Client: The target is a UspA domain-containing protein.

Target sequence: MTGDVNFPLFMVCIDSQQHESAAISYACQHALASGGRIGLFQTMELDEFQNWATVEDKMKQELREAGEKELWHIAGHIKETYNLIPEFYIEEGMPLDALIRLSAQENLFEIIVSCEKSDLPDYMDVKKVRKLLAPIVFTPEKTI

Starting binder sequence: MSEELRRALEELEEAYADVLELYDYAMDILRLWRRLERAGSPEAKRALKQFIVLARMYFRQMRRFERAFERFIEELEREAR

Predicted structure:
Amino acid sequence: MTGDVNFPLFMVCIDSQQHESAAISYACQHALASGGRIGLFQTMELDEFQNWATVEDKMKQELREAGEKELWHIAGHIKETYNLIPEFYIEEGMPLDALIRLSAQENLFEIIVSCEKSDLPDYMDVKKVRKLLAPIVFTPEKTI
Amino acid sequence: MSEELRRALEELEEAYADVLELYDYAMDILRLWRRLERAGSPEAKRALKQFIVLARMYFRQMRRFERAFERFIEELEREAR
């Protein structure tokens, strides 16, 4: 037996909403039932901003800061509500490409995407969805 | 107070609250890493990686707070003229 025991990972794809979407509730309830983990997934530009010479560079930094704020706000709520501590998965580029890589590297059990996500079509490219090594679930706006 | 000063104060207060909230969460993860490491858990490395991510976010939020504070001071100086 190897010493590398991975618990199932439920990956929630985060937009800009912290309204306790069906995606968060679904993932947390299933992680609790299975002893699994929660991942919060977001794509961002991950530039090093050591020399901010332009207004464009400053705007990119502000967008990154806003995106990161959403991640830890959601994580704090999950910890408070479900007593779970999420892991952050921050990637660059197209989301399905990143999720395909992650599905091969992690014990990724399920990918959860809210139907309310502003970039929802980026998660629906059937050619790429077929390459995932974990199922993808689309949740409606409102559940329990 | 002027509308500009009111907005700068609000941004400063929000930035400060965000720094405090992130610090609390990051410290919870640091404590988790310590517990897992003491237990010899294979998950200790994952907790450490998560803390490093949170620590980098924390430094960026501190810079945001610094900028908000500088803007607030600038508006106070304008008000004092």

Consultant: All structures and binding effects discussed here are computed, not measured.

Client: In the first step, the binder changes leucine 22 to methionine, arginine 46 to glutamate, glutamine 50 to glycine and methionine 57 to isoleucine. How would you characterise the effect?

Consultant: Very unfavourable: predicted binding suffers greatly. Originally, Leu22 rests on the target's Trp72 and Met57 on its Glu68 and Phe88, while Arg46 and Gln50 only graze the surface. The variant cannot be placed reliably, and no single mutation can be blamed. The starting binder remains our template.

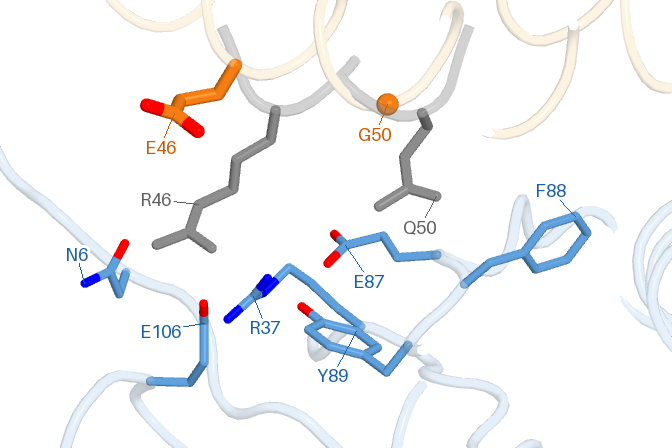
Arginine 46 to glutamate and glutamine 50 to glycine, overlaid on the earlier pose, with old side chains gray, new ones orange and target residues, including Arg37, Glu87 and Phe88, blue. These views use one predicted model apiece and draw its polar contacts as dashes; the description keeps to bonds found in a majority of the models.

Client: True or false: changing tyrosine 25 to phenylalanine, leucine 54 to glutamine, methionine 57 to arginine and arginine 64 to serine loosens binding.

Consultant: True, it is predicted to bind far less tightly, with no dependable binding position. Binder Leu54 and Met57 normally cover the target's Phe88, and polar replacements probably suit that ring poorly, though the other mutations may contribute.

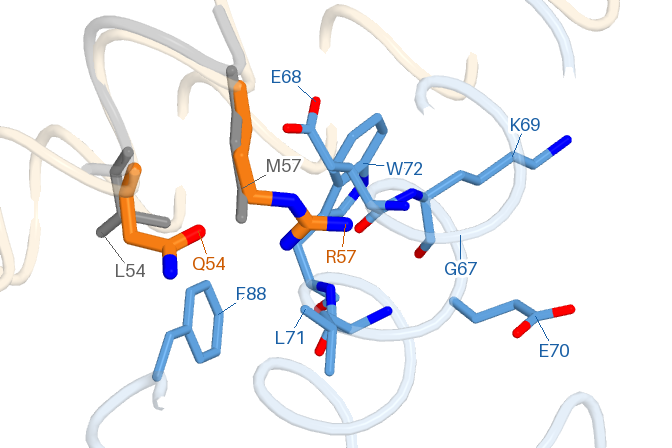
Methionine 57 to arginine and leucine 54 to glutamine, overlaid on the earlier pose near target Glu68, Leu71 and Phe88.

Client: Following valine 53 to glutamine, how does the binder compare with the template?

Consultant: It is predicted to bind better, and becomes the template. Valine simply lies against the target's Phe88; glutamine keeps that contact and hydrogen-bonds to the same residue's backbone. Its longer amide side chain plausibly satisfies an exposed polar group on this strand. Binder Tyr25 also gains a hydrogen bond to the backbone of target Ala75.

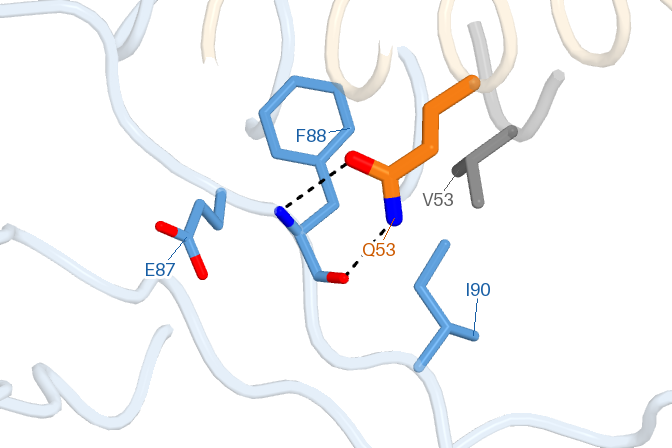
Valine 53 to glutamine, beside target Glu87, Phe88 and Ile90.

Client: What is the effect of proline 42 to glutamate, glutamine 61 to methionine and arginine 64 to tryptophan?

Consultant: Favourable: modelled binding improves, and all three carry forward. Binder position 64 trades contact with the target's Glu65 for its Trp52 and Gln61, a surface that may suit a broad aromatic ring. Met61 settles on target Trp72, which glutamine only brushed, and Glu42 newly reaches target Phe7. Their contributions cannot be separated.

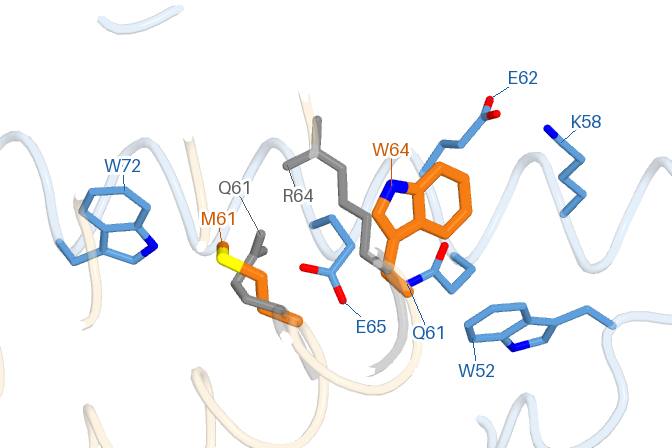
Arginine 64 to tryptophan and glutamine 61 to methionine, with target Trp52, Gln61, Glu65 and Trp72.

Client: True or false: the aspartate 18 to glutamate variant binds less tightly than the template.

Consultant: True, predicted binding is much weaker. Binder Asp18 forms a salt bridge with the target's Lys69. Glutamate, one carbon longer, still touches that lysine but loses the bridge and hydrogen-bonds to target His73, while binder Glu21 loses its own bond there. Length appears to matter even when charge is preserved.

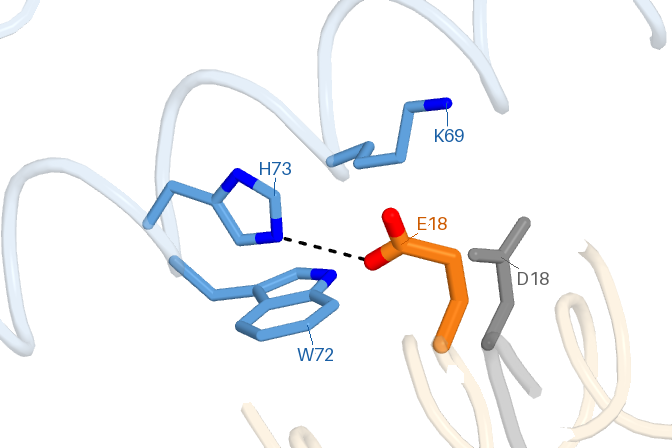
Aspartate 18 to glutamate, with target Lys69, Trp72 and His73.

Client: After arginine 46 to glutamine, alanine 47 to tyrosine and arginine 60 to lysine, how does binding compare?

Consultant: It is computed to be far worse, and no convincing complex emerges. In the template, Arg60 pairs with the target's Glu68, and Arg46 and Ala47 sit by its Ile85. The shorter lysine or the bulky tyrosine could upset that fit.

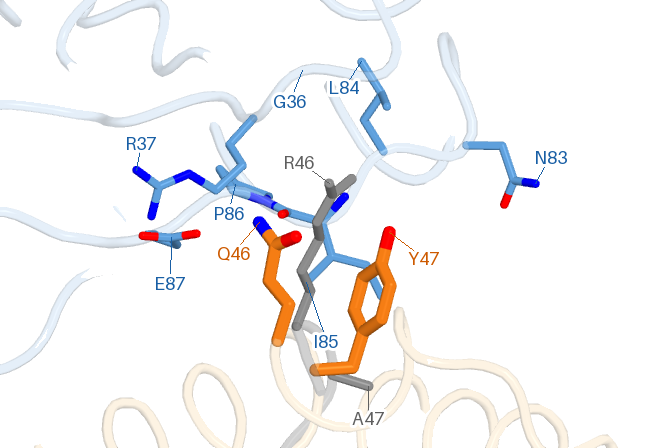
Arginine 46 to glutamine and alanine 47 to tyrosine, overlaid on the earlier pose near target Arg37, Ile85 and Glu87.

Client: How would you characterise leucine 22 to alanine, glutamate 42 to methionine and methionine 57 to glutamine?

Consultant: Strongly unfavourable in the prediction, with the binder's placement left uncertain. The template's Leu22 meets target Trp72, and its Met57 nestles among target Glu68, Leu71 and Phe88. Shrinking one and making the other polar probably strips away hydrophobic packing, although position 42 may also matter.

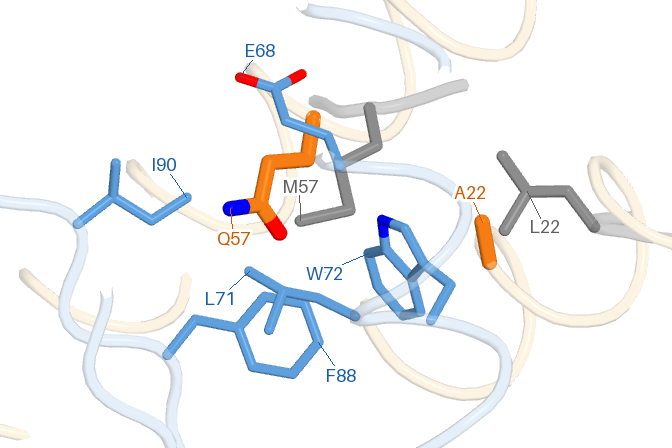
Methionine 57 to glutamine and leucine 22 to alanine, with target Leu71, Trp72 and Phe88.

Client: True or false: binding weakens with leucine 32 to isoleucine, arginine 46 to methionine, phenylalanine 59 to leucine and methionine 61 to leucine.

Consultant: False; it is predicted to tighten, and this becomes the template. Ile32 sits against the target's Ile85, which leucine hardly reached. Met46 keeps contact with that residue and adds target Arg37, perhaps more easily without a positive charge of its own. Binder Leu59 stays off the interface, and Leu61 gives up target Trp72. The gain belongs to the set.

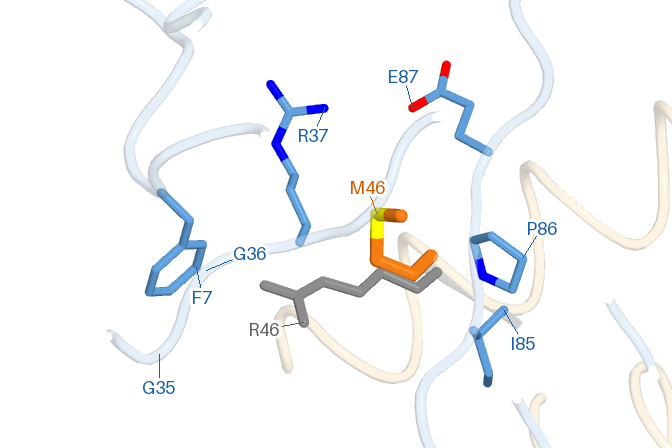
Arginine 46 to methionine, with target Arg37, Ile85 and Glu87.

Client: Following glutamate 21 to glutamine, how does the binder compare?

Consultant: It is expected to bind comparably, so the template keeps Glu21. Both side chains lie on the target's Trp72 and hydrogen-bond to its His73, suggesting that the charge is dispensable.

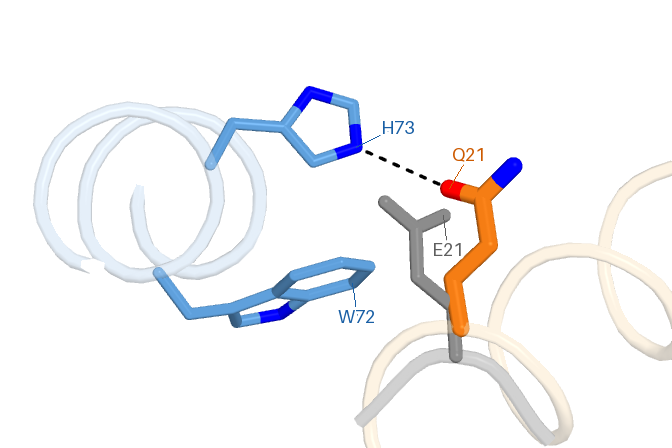
Glutamate 21 to glutamine, beside target Trp72 and His73.

Client: Characterise the effect of isoleucine 32 to leucine, methionine 46 to arginine, glutamine 53 to methionine and tryptophan 64 to arginine.

Consultant: Unfavourable: predicted binding drops sharply, and the binder shifts. Met53 cannot make glutamine's hydrogen bond to the backbone of target Phe88, binder Arg64 loses tryptophan's broad packing, and Leu32 eases off target Ile85. A new salt bridge from Arg46 to target Glu87, close to the target's positive Arg37, apparently fails to compensate.

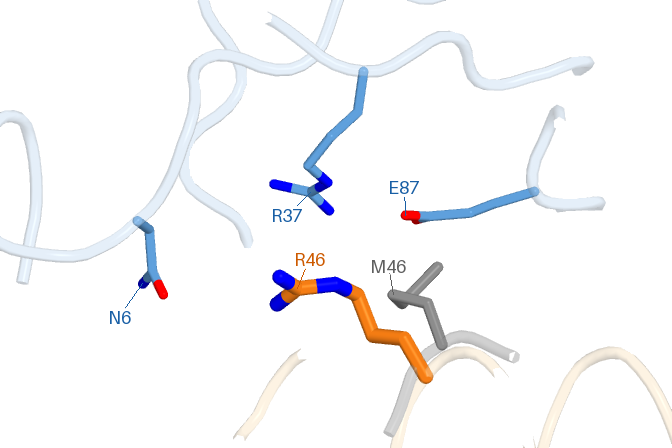
Methionine 46 to arginine near target Arg37 and Glu87, with the old binder overlaid on the new pose.

Client: True or false: glutamate 14 to phenylalanine, glutamate 42 to aspartate, glutamate 43 to leucine and lysine 49 to phenylalanine together weaken binding.

Consultant: True, by a large predicted margin, and the variant has no trustworthy placement. Of these binder residues, only Glu42 has a firm contact in the template, with target Phe7, so the contacts do little to explain the loss.

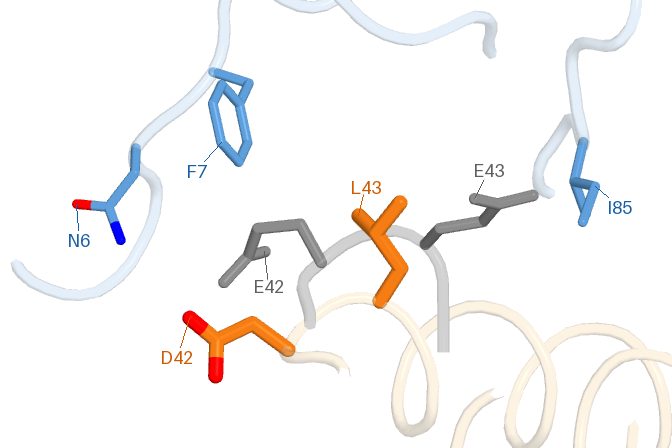
Glutamate 43 to leucine and glutamate 42 to aspartate, overlaid on the earlier pose near target Asn6, Phe7 and Ile85.

Client: With alanine 47 to tryptophan, how does the binder compare?

Consultant: Its modelled binding is far worse. Alanine barely reaches the target's Ile85; tryptophan presses on it and on target Gly3. The binder moves, losing the contacts from its Glu11 to target Lys58 and its Asp18 to target Lys69. The large ring seems to fit only at the expense of the distant end of the interface.

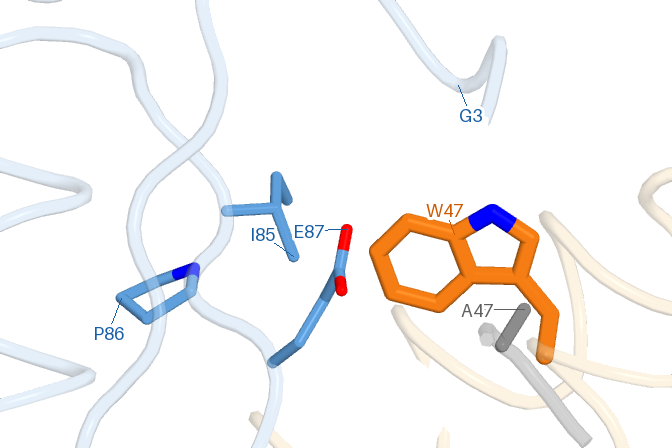
Alanine 47 to tryptophan near target Gly3 and Ile85, with the old binder overlaid on the new pose.

Client: What effect does arginine 60 to glutamate have?

Consultant: An unfavourable one: predicted binding suffers. Binder Arg60 forms a salt bridge with target Glu68 despite lying against the target's own Arg64. Glutamate escapes that positive pairing but forfeits the bridge and approaches target Glu65, which probably repels it.

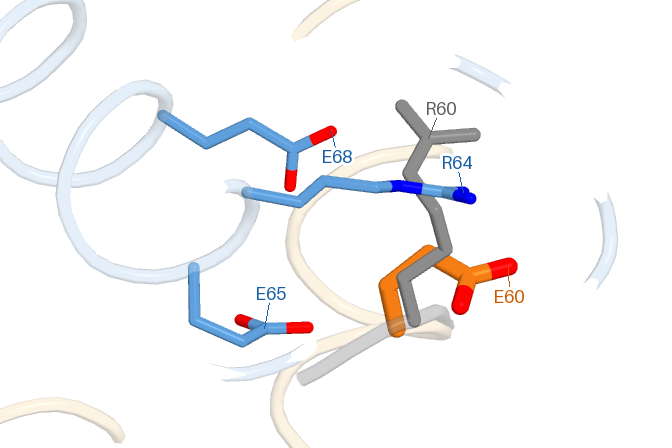
Arginine 60 to glutamate, with target Arg64, Glu65 and Glu68.

Client: True or false: the binder holds less tightly with leucine 22 to methionine, methionine 46 to glutamate, glutamine 53 to methionine and tryptophan 64 to arginine.

Consultant: True, far less tightly by prediction, with no reliable arrangement on the target. This again removes the binder's Gln53 amide and Trp64 ring, and it puts a charge where Met46 meets target Ile85. Any of the mutations could contribute.

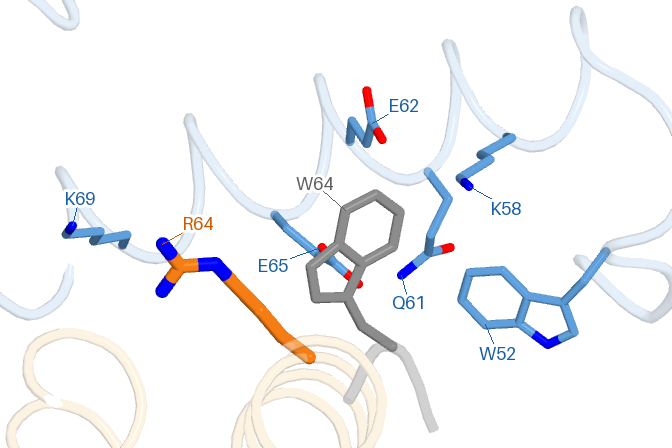
Tryptophan 64 to arginine, with target Trp52, Gln61, Glu62 and Glu65.

Client: Following arginine 60 to tyrosine, how does binding compare?

Consultant: It is predicted to be far worse, and the binding position becomes doubtful. Tyrosine cannot replace the salt bridge to target Glu68, and its rigid ring may fit this charged patch even less well than a flexible glutamate.

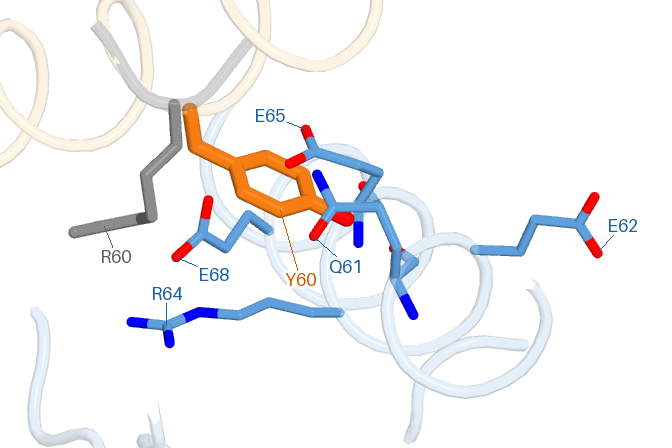
Arginine 60 to tyrosine, overlaid on the earlier pose near target Arg64, Glu65 and Glu68.

Client: How would you characterise arginine 63 to valine?

Consultant: Neutral: computed binding is essentially unaltered, so the template stands. Arginine skims the target's Glu48, while valine leans on its Trp52, a loop contact that seems to add little.

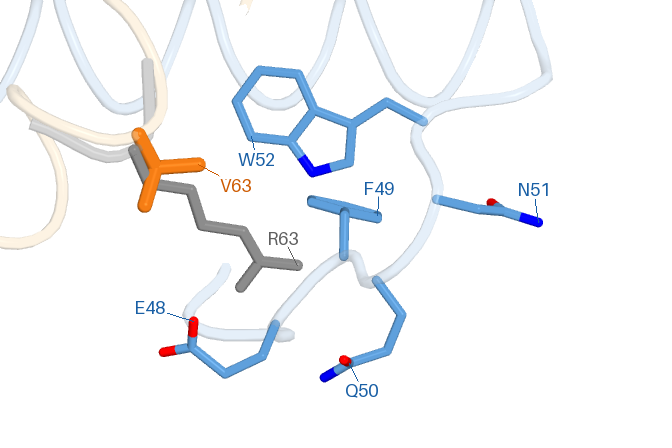
Arginine 63 to valine, with target Glu48 and Trp52.

Client: Which design is best overall?

Consultant: The one combining Ile32, Glu42, Met46, Gln53, Leu59, Leu61 and Trp64. It is predicted to bind far better than the starting binder, with a confidently modelled interface.

Final sequence: MSEELRRALEELEEAYADVLELYDYAMDILRIWRRLERAGSEEAKMALKQFIQLARMYLRLMRWFERAFERFIEELEREAR

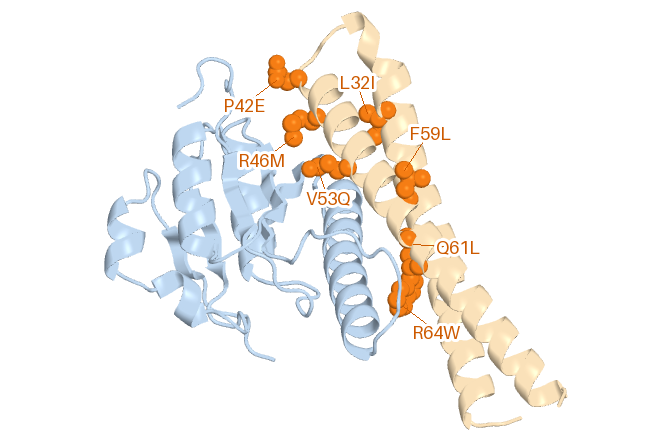
The whole final complex, with the target pale blue, the binder pale orange and side chains that differ from the start as orange spheres.

Client: What does this target want from a binder?

Consultant: Single mutations give the clearest guidance. The predictions favour glutamine at binder position 53 to bond with the backbone of target Phe88, a short aspartate at 18 for target Lys69, and arginine at 60 for target Glu68. At 21, either glutamate or glutamine serves target His73.

Less certainly, since these change only in groups, they favour hydrophobic side chains at binder position 22 for target Trp72, at 54 and 57 for target Phe88, and at 32 and 46 for target Ile85. The same caution applies to Tyr25 by target Ala75 and Trp64 against target Trp52.

They argue against tryptophan at binder position 47, a longer acid at 18, an acid or tyrosine at 60, and probably polar residues at 54 and 57.